Q: What is the target, and where is the site?

A: It is an archaeal VapC9 protein with a PIN-like domain. The modelled site is a mostly helical surface with adjoining loops.

Q: Here are the two chains.

Target: MSDEASEGETRPVVALDASALMAPVEANVRLFEELDRLLGSYDPVVPSAVLEELDGIGSGAGKAATAASVGADLAERAETVDVEGAYADDALVDLARSGRVAYVVTLDRPLVERVLDADTPVICLRGRDTLTVTDP

Starting minibinder, 65 residues: MLENMTREEAIEYGYELYKELWERFKDNPEKREELEEFFSRFIYLFENGEISVKSFLRLLERLAQ

Predicted complex (target, then binder):
Amino acid sequence: MSDEASEGETRPVVALDASALMAPVEANVRLFEELDRLLGSYDPVVPSAVLEELDGIGSGAGKAATAASVGADLAERAETVDVEGAYADDALVDLARSGRVAYVVTLDRPLVERVLDADTPVICLRGRDTLTVTDP
Amino acid sequence: MLENMTREEAIEYGYELYKELWERFKDNPEKREELEEFFSRFIYLFENGEISVKSFLRLLERLAQ
Repeated sequence: MSDEASEGETRPVVALDASALMAPVEANVRLFEELDRLLGSYDPVVPSAVLEELDGIGSGAGKAATAASVGADLAERAETVDVEGAYADDALVDLARSGRVAYVVTLDRPLVERVLDADTPVICLRGRDTLTVTDP
Repeated sequence: MLENMTREEAIEYGYELYKELWERFKDNPEKREELEEFFSRFIYLFENGEISVKSFLRLLERLAQ
């Protein structure tokens, strides 16, 4: 698909949520290697609400705060996008509903369902530490 | 302070800390297994340029708890 689509089409835009960005620390997911494997070339984006969520978590303590701080670092590899709406999950669903992204990456099961309901494929955890595409 | 380290210095520090923790946990095979798993995870992220020196050092500090 990146193979199939790459020769005459734009790179798919891929939205990352906080759980995806925290997964390299919390679940040993090699996020960008897995996305490279699944998609080849792509343009990662992060809604500003997700960055705010990571900042809030990262200001605390414990493993989650460490994972969020690392997640914010990883997010520097993605373009930040502004989406109207107060909450990170709503921003991701709005991107999906508007057709602005080809995939949403999340490990949060309720968000997976909302994105699939918006007719957008989800990249989510398969097994312990790999990612897979789930079609609507 | 630690944020002034070069990437090479941070890697060297990480391996020295790993060796110290390995010895500290010599009688705790569960802790040694955990240490090896997380250290390999953190060193991978750092060496691939995916995280900053600051983030890497913060992850190493968590291993020392």

What kind of evidence do we have?

A: Structures and binding changes alike are computed rather than measured, with a model judging each predicted interface.

Q: What do Y44E in the binder's helix 2 and L57F in its helix 3 do?

A: The predicted effect is neutral, so the start remains the running best. Neither version can be placed reliably on the target, leaving no contacts to interpret.

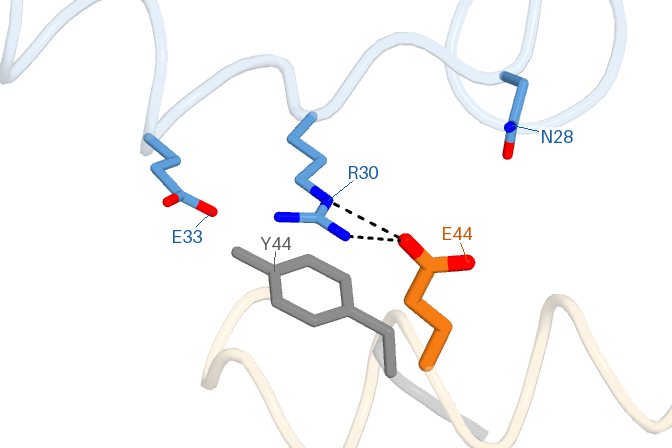
Y44E near target Asn28, Arg30 and Glu33, with the old side chain gray, the new one orange and target residues blue. Only one of the repeated predictions is pictured each time, with dashes for its possible hydrogen bonds; some don't hold up in repeat predictions, and the text doesn't count them.

Q: What about R58L, in helix 3?

A: It is expected to enhance affinity and is carried forward. The binder now has a defined position, with Leu58 grazing target Thr66 and Ser69. Such light contact does little to explain the gain.

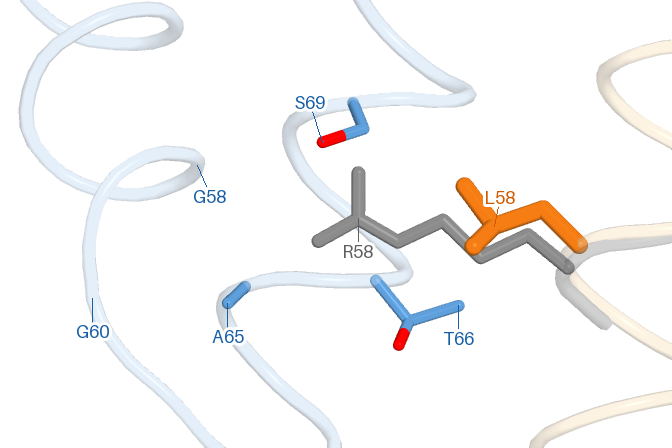
R58L near target Ala65, Thr66 and Ser69.

Q: And adding F38L in helix 2 with L59Q in helix 3?

A: This design is expected to be a stronger binder and becomes the running best. Leu59 lies against target Val25 and Val70, whereas Gln59 keeps Val70 and hydrogen-bonds to target Ser69. Leu38 brushes target Val25 and Lys63, where Phe38 has no lasting contact. Binder Arg41 and Phe42 also settle against the target, while binder Ser55 loses contacts. Glutamine plausibly suits this partly polar patch, though neither replacement is isolated.

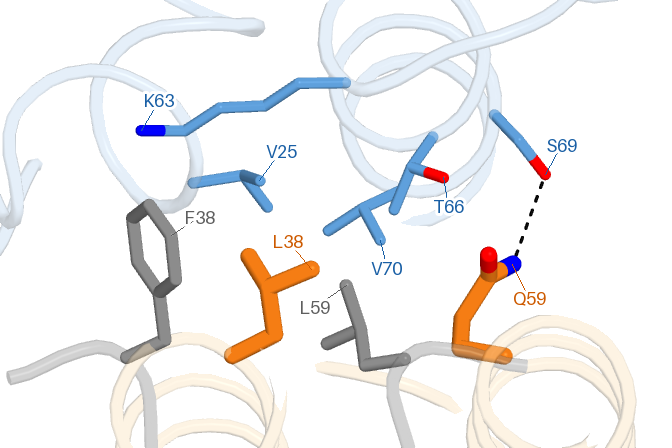
L59Q and F38L with target Val25, Lys63, Thr66, Ser69 and Val70.

Q: How does L45I, in helix 2, fare?

A: It is expected to reduce affinity, so Leu45 stays. Leucine rests on target Pro24, while isoleucine only skims Pro24, Val25, Val70 and Leu74. Hydrogen bonds from binder Ser52 and Arg62 also go. Branching nearer the backbone may fit this arrangement less well.

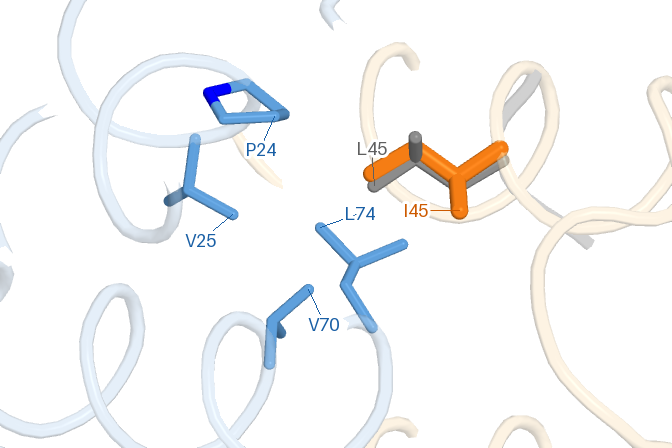
L45I among target Pro24, Val25, Val70 and Leu74.

Q: Suppose L45I comes with Y44D and the loop replacements I51L and S52T?

A: The predicted effect is strongly negative, and the binder's placement becomes uncertain. In the running best, Tyr44 lies on target Arg30 and hydrogen-bonds to Glu33, Leu45 meets target Pro24, Ile51 covers target Asp73 and Leu74, and Ser52 hydrogen-bonds to Asp73. Changing these supports together may be too disruptive.

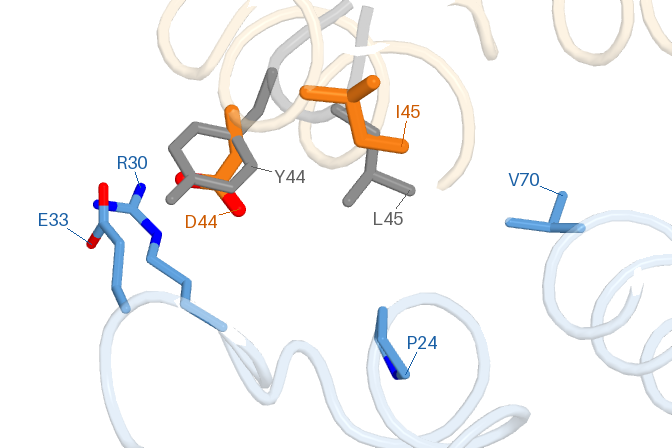
Y44D and L45I laid onto the earlier pose, with target Pro24, Arg30, Glu33 and Val70.

Q: What happens with Y44Q and I51K?

A: A much weaker binder is expected, again with no reliable placement. The pair removes the ring lying on target Arg30 and puts a charge beside hydrophobic target Leu74. Either could be responsible.

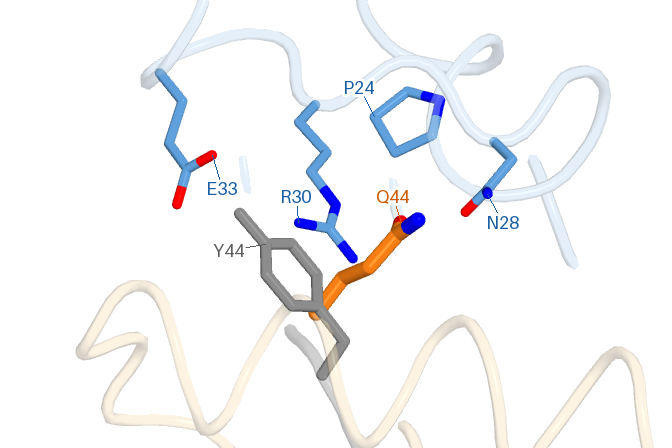
Y44Q laid onto the earlier pose, with target Pro24, Asn28, Arg30 and Glu33.

Q: What does N48A, in helix 2, do alone?

A: It is expected to reduce affinity and is set aside. Asn48 only grazes target Glu33, while Ala48 sits against target Arg30, which binder Tyr44 and Glu50 also engage more. But Tyr44 loses its bond to target Glu33, binder Ile51 leaves target Leu74, and binder Ser52 loses its backbone bond to target Asp73. The losses apparently outweigh the gains.

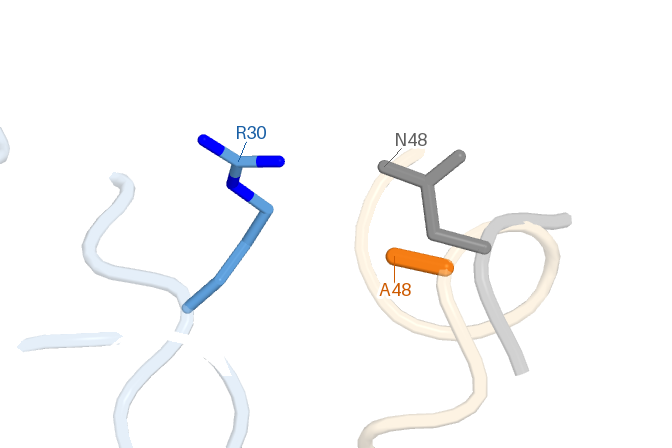
N48A beside target Arg30, with the old binder laid onto the new pose.

Q: And N48A together with L58R?

A: The predicted effect is positive, and both enter the running best. Ala48 again meets target Arg30. Where Leu58 only brushes target Ser69, Arg58 lies against target Asp73 and forms a salt bridge with it. Binder Glu37, Leu38 and Arg41 gain contacts too.

Since N48A alone is unfavorable, arginine makes the difference here. Yet removing it from the starting design is also predicted to help, so its value probably depends on the surrounding interface positioning it by the acid.

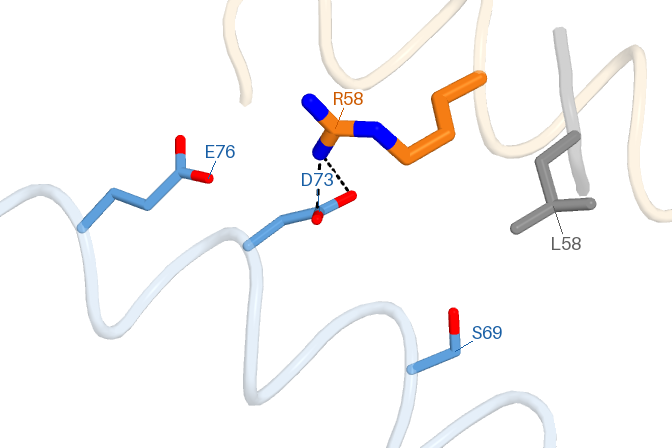
L58R with target Ser69, Asp73 and Glu76.

Q: How about F42N and Y44E, both in helix 2?

A: They are expected to reduce affinity greatly. Phe42 rests on target Thr66, but Asn42 merely grazes target Val70. Tyr44 lies across target Asn28 and Arg30 and hydrogen-bonds to the latter, while Glu44 hardly reaches either. Swapping both rings for smaller polar groups probably removes too much packing.

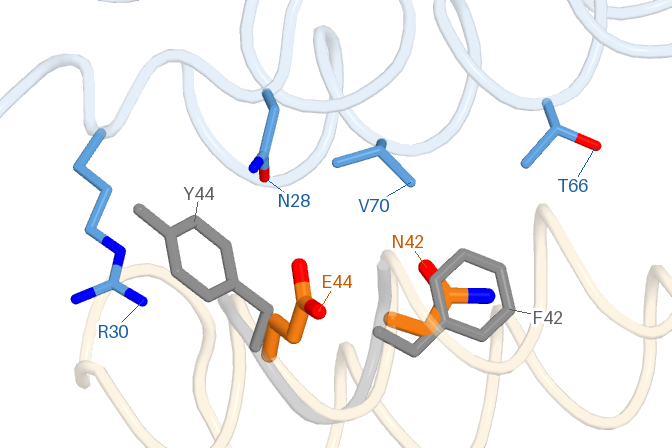
Y44E and F42N with target Asn28, Arg30, Thr66 and Val70.

Q: What if Y44E is paired with Y15E, in helix 1?

A: Affinity is expected to be about unchanged, and the running best stands. Neither residue at position 15 makes steady contact. Glu44 trades the tyrosine's contacts for a hydrogen bond to target Asn28, while binder Arg41 loses its own bond there. This suggests that the previous design suffers from Asn42, alone or in combination.

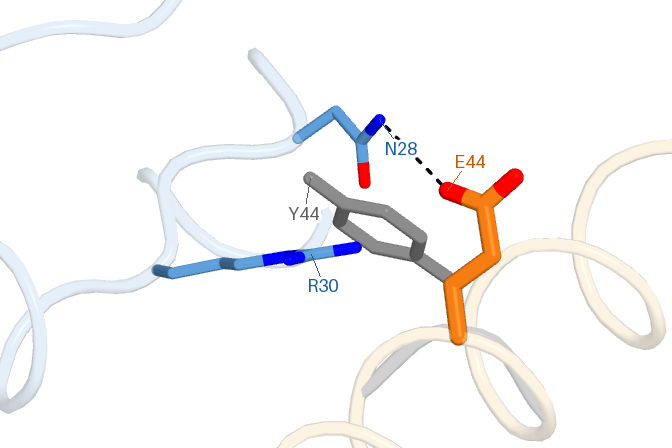
Y44E beside target Asn28 and Arg30.

Q: What does L45I do in the present running best?

A: The predicted effect is neutral, and it is not kept. Both side chains sit against target Pro24, with some hydrogen bonds rearranging nearby. Retaining that packing may be why isoleucine is tolerated this time.

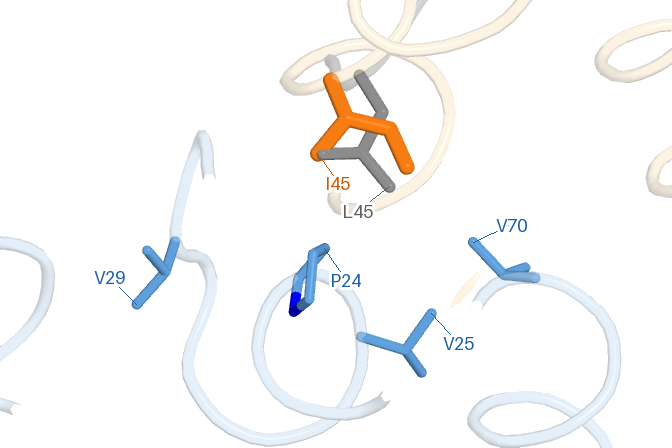
L45I with target Pro24, Val25, Val29 and Val70.

Q: And the combination of F42L, Y44E, I51L and, in helix 3, E61R?

A: It is expected to be a stronger binder, and all four are carried forward. Leu42 gives up the ring's contact with target Thr66 and lightly touches Val70. Glu44 bonds to target Asn28, Leu51 keeps isoleucine's contact with target Leu74, and position 61 stays out of steady contact.

Elsewhere, binder Leu38 meets target Lys63, and binder Gln59 and Arg62 bond to the backbone of target Ser69 and Ala65, respectively, although binder Arg41 and Ser55 lose bonds. The gain may reflect better overall seating, and no single replacement can take the credit.

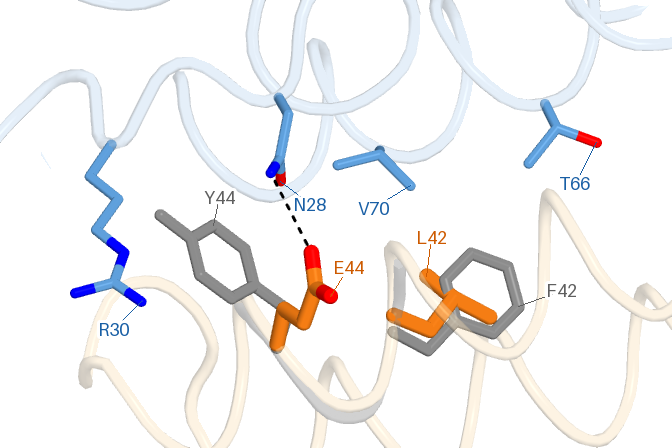
Y44E and F42L with target Asn28, Arg30, Thr66 and Val70.

Q: What follows from E44Y and Q59L, which restore starting residues?

A: The predicted effect is strongly negative. Tyr44 regains its contacts with target Asn28 and Arg30. Leu59 still lies on target Ser69 and Val70 but cannot make glutamine's hydrogen bonds to Ser69 and Asp73. Binder Arg58 also loses its salt bridge to target Glu76, and binder Leu51 leaves target Leu74. As tyrosine and glutamate appear interchangeable at 44 earlier, Q59L is the likelier cause.

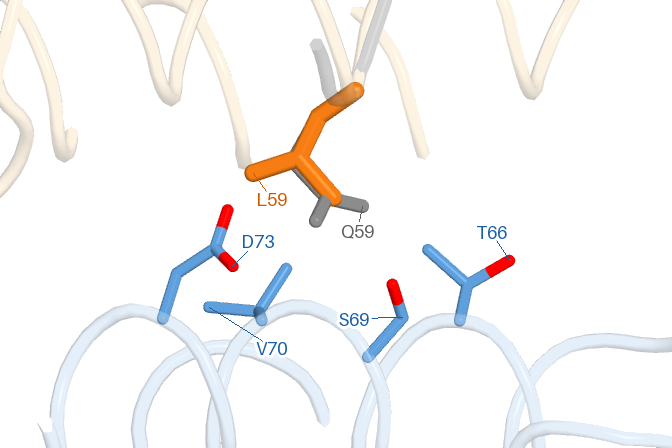
Q59L with target Thr66, Ser69, Val70 and Asp73.

Q: What about F39Y in helix 2 with S52T?

A: No real change in affinity is expected, and neither is kept. Neither position holds a steady contact before or after, as Ser52 no longer bonds to the target in this running best.

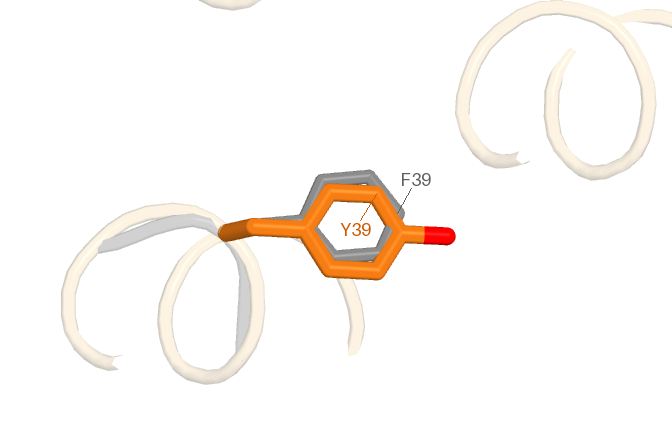
F39Y, with no target residue close enough to draw.

Q: And D27N with N28D, in a binder loop?

A: The predicted effect is neutral, leaving the running best in place. The swap moves a charge between positions that do not engage the target.

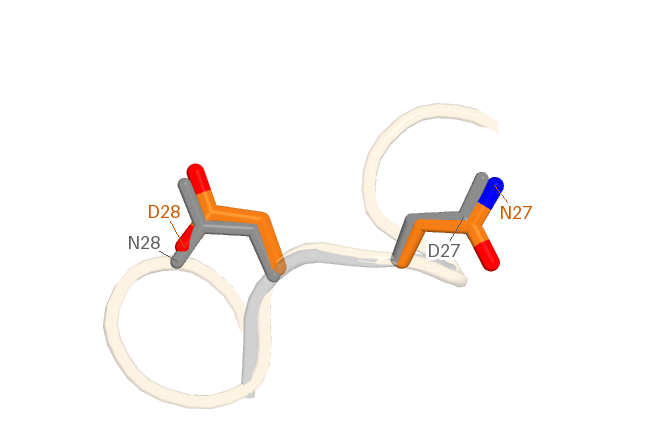
Binder replacements D27N and N28D, with no target residue in drawing range.

Q: How does E3D, near the binder's amino terminus, fare?

A: An equally strong binder is expected, so Glu3 stays. The shorter side chain keeps the charge, and neither version has lasting contact with the target.

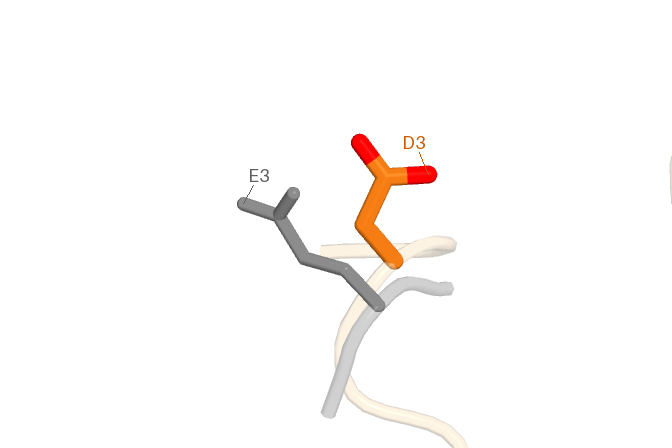
E3D, with no target residue near enough to show.

Q: What do L42S, A48G, E50V and S55Q do together?

A: They are expected to reduce affinity sharply. In the binder's loop, Glu50 lies against target Arg30, Leu31 and Phe32 and hydrogen-bonds to the backbone of Leu31, Phe32 and Glu33. Valine's side chain cannot make those bonds and meets target Leu74 instead. Ser42 and Gly48 lose touch with target Val70 and Arg30. In helix 3, Gln55 adds bonds to target Asp73 and Glu76, evidently too little to compensate. Losing Glu50 is a plausible main cause, but it is not isolated.

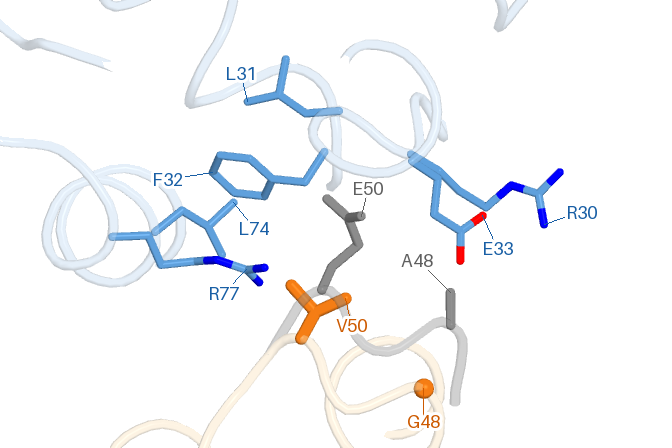
E50V and A48G with target Arg30, Leu31, Phe32, Glu33, Leu74 and Arg77.

Q: Which design is best overall?

A: The one carrying F38L, F42L, Y44E, N48A, I51L, L59Q and E61R, with Arg58 restored. It is expected to be a far stronger binder than the start, and its interface is confidently predicted.

Its sequence: MLENMTREEAIEYGYELYKELWERFKDNPEKREELEELFSRLIELFEAGELSVKSFLRQLRRLAQ

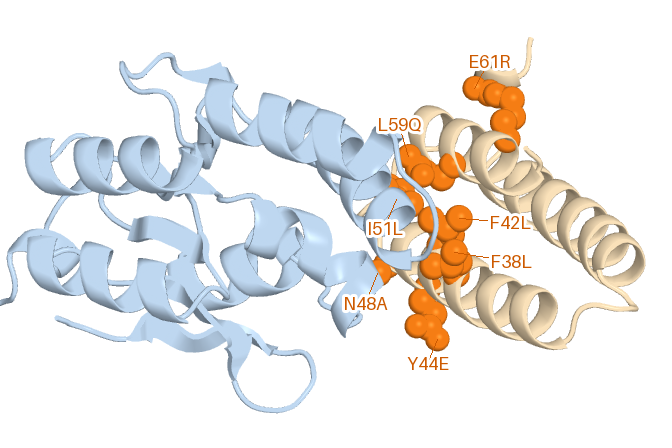
The final complex, with the target pale blue, the binder pale orange and side chains that differ from the start as orange spheres.

Q: So what does this target want from a binder?

A: The predictions favor polar anchors with hydrophobic packing between them. Binder Glu50 offers a carboxylate to the target backbone from Leu31 to Glu33, Gln59 offers an amide to target Ser69 and Asp73, and Arg58 pairs with target Asp73 and Glu76. Binder Glu37 pairs with target Lys63, while binder Arg41 and Arg62 reach the target's backbone.

Around these, the favored design has leucines at 38, 42, 45 and 51, facing target Thr66, Val70, Pro24 and Leu74, respectively. Alanine at 48 is favored only alongside Arg58, and position 44 accepts tyrosine or glutamate.

The predictions disfavor designs with hydrophobic residues at 50 or 59, small polar residues at 42, or lysine at 51, though each warning comes from combined replacements. Changes confined to positions away from the interface are expected to do little.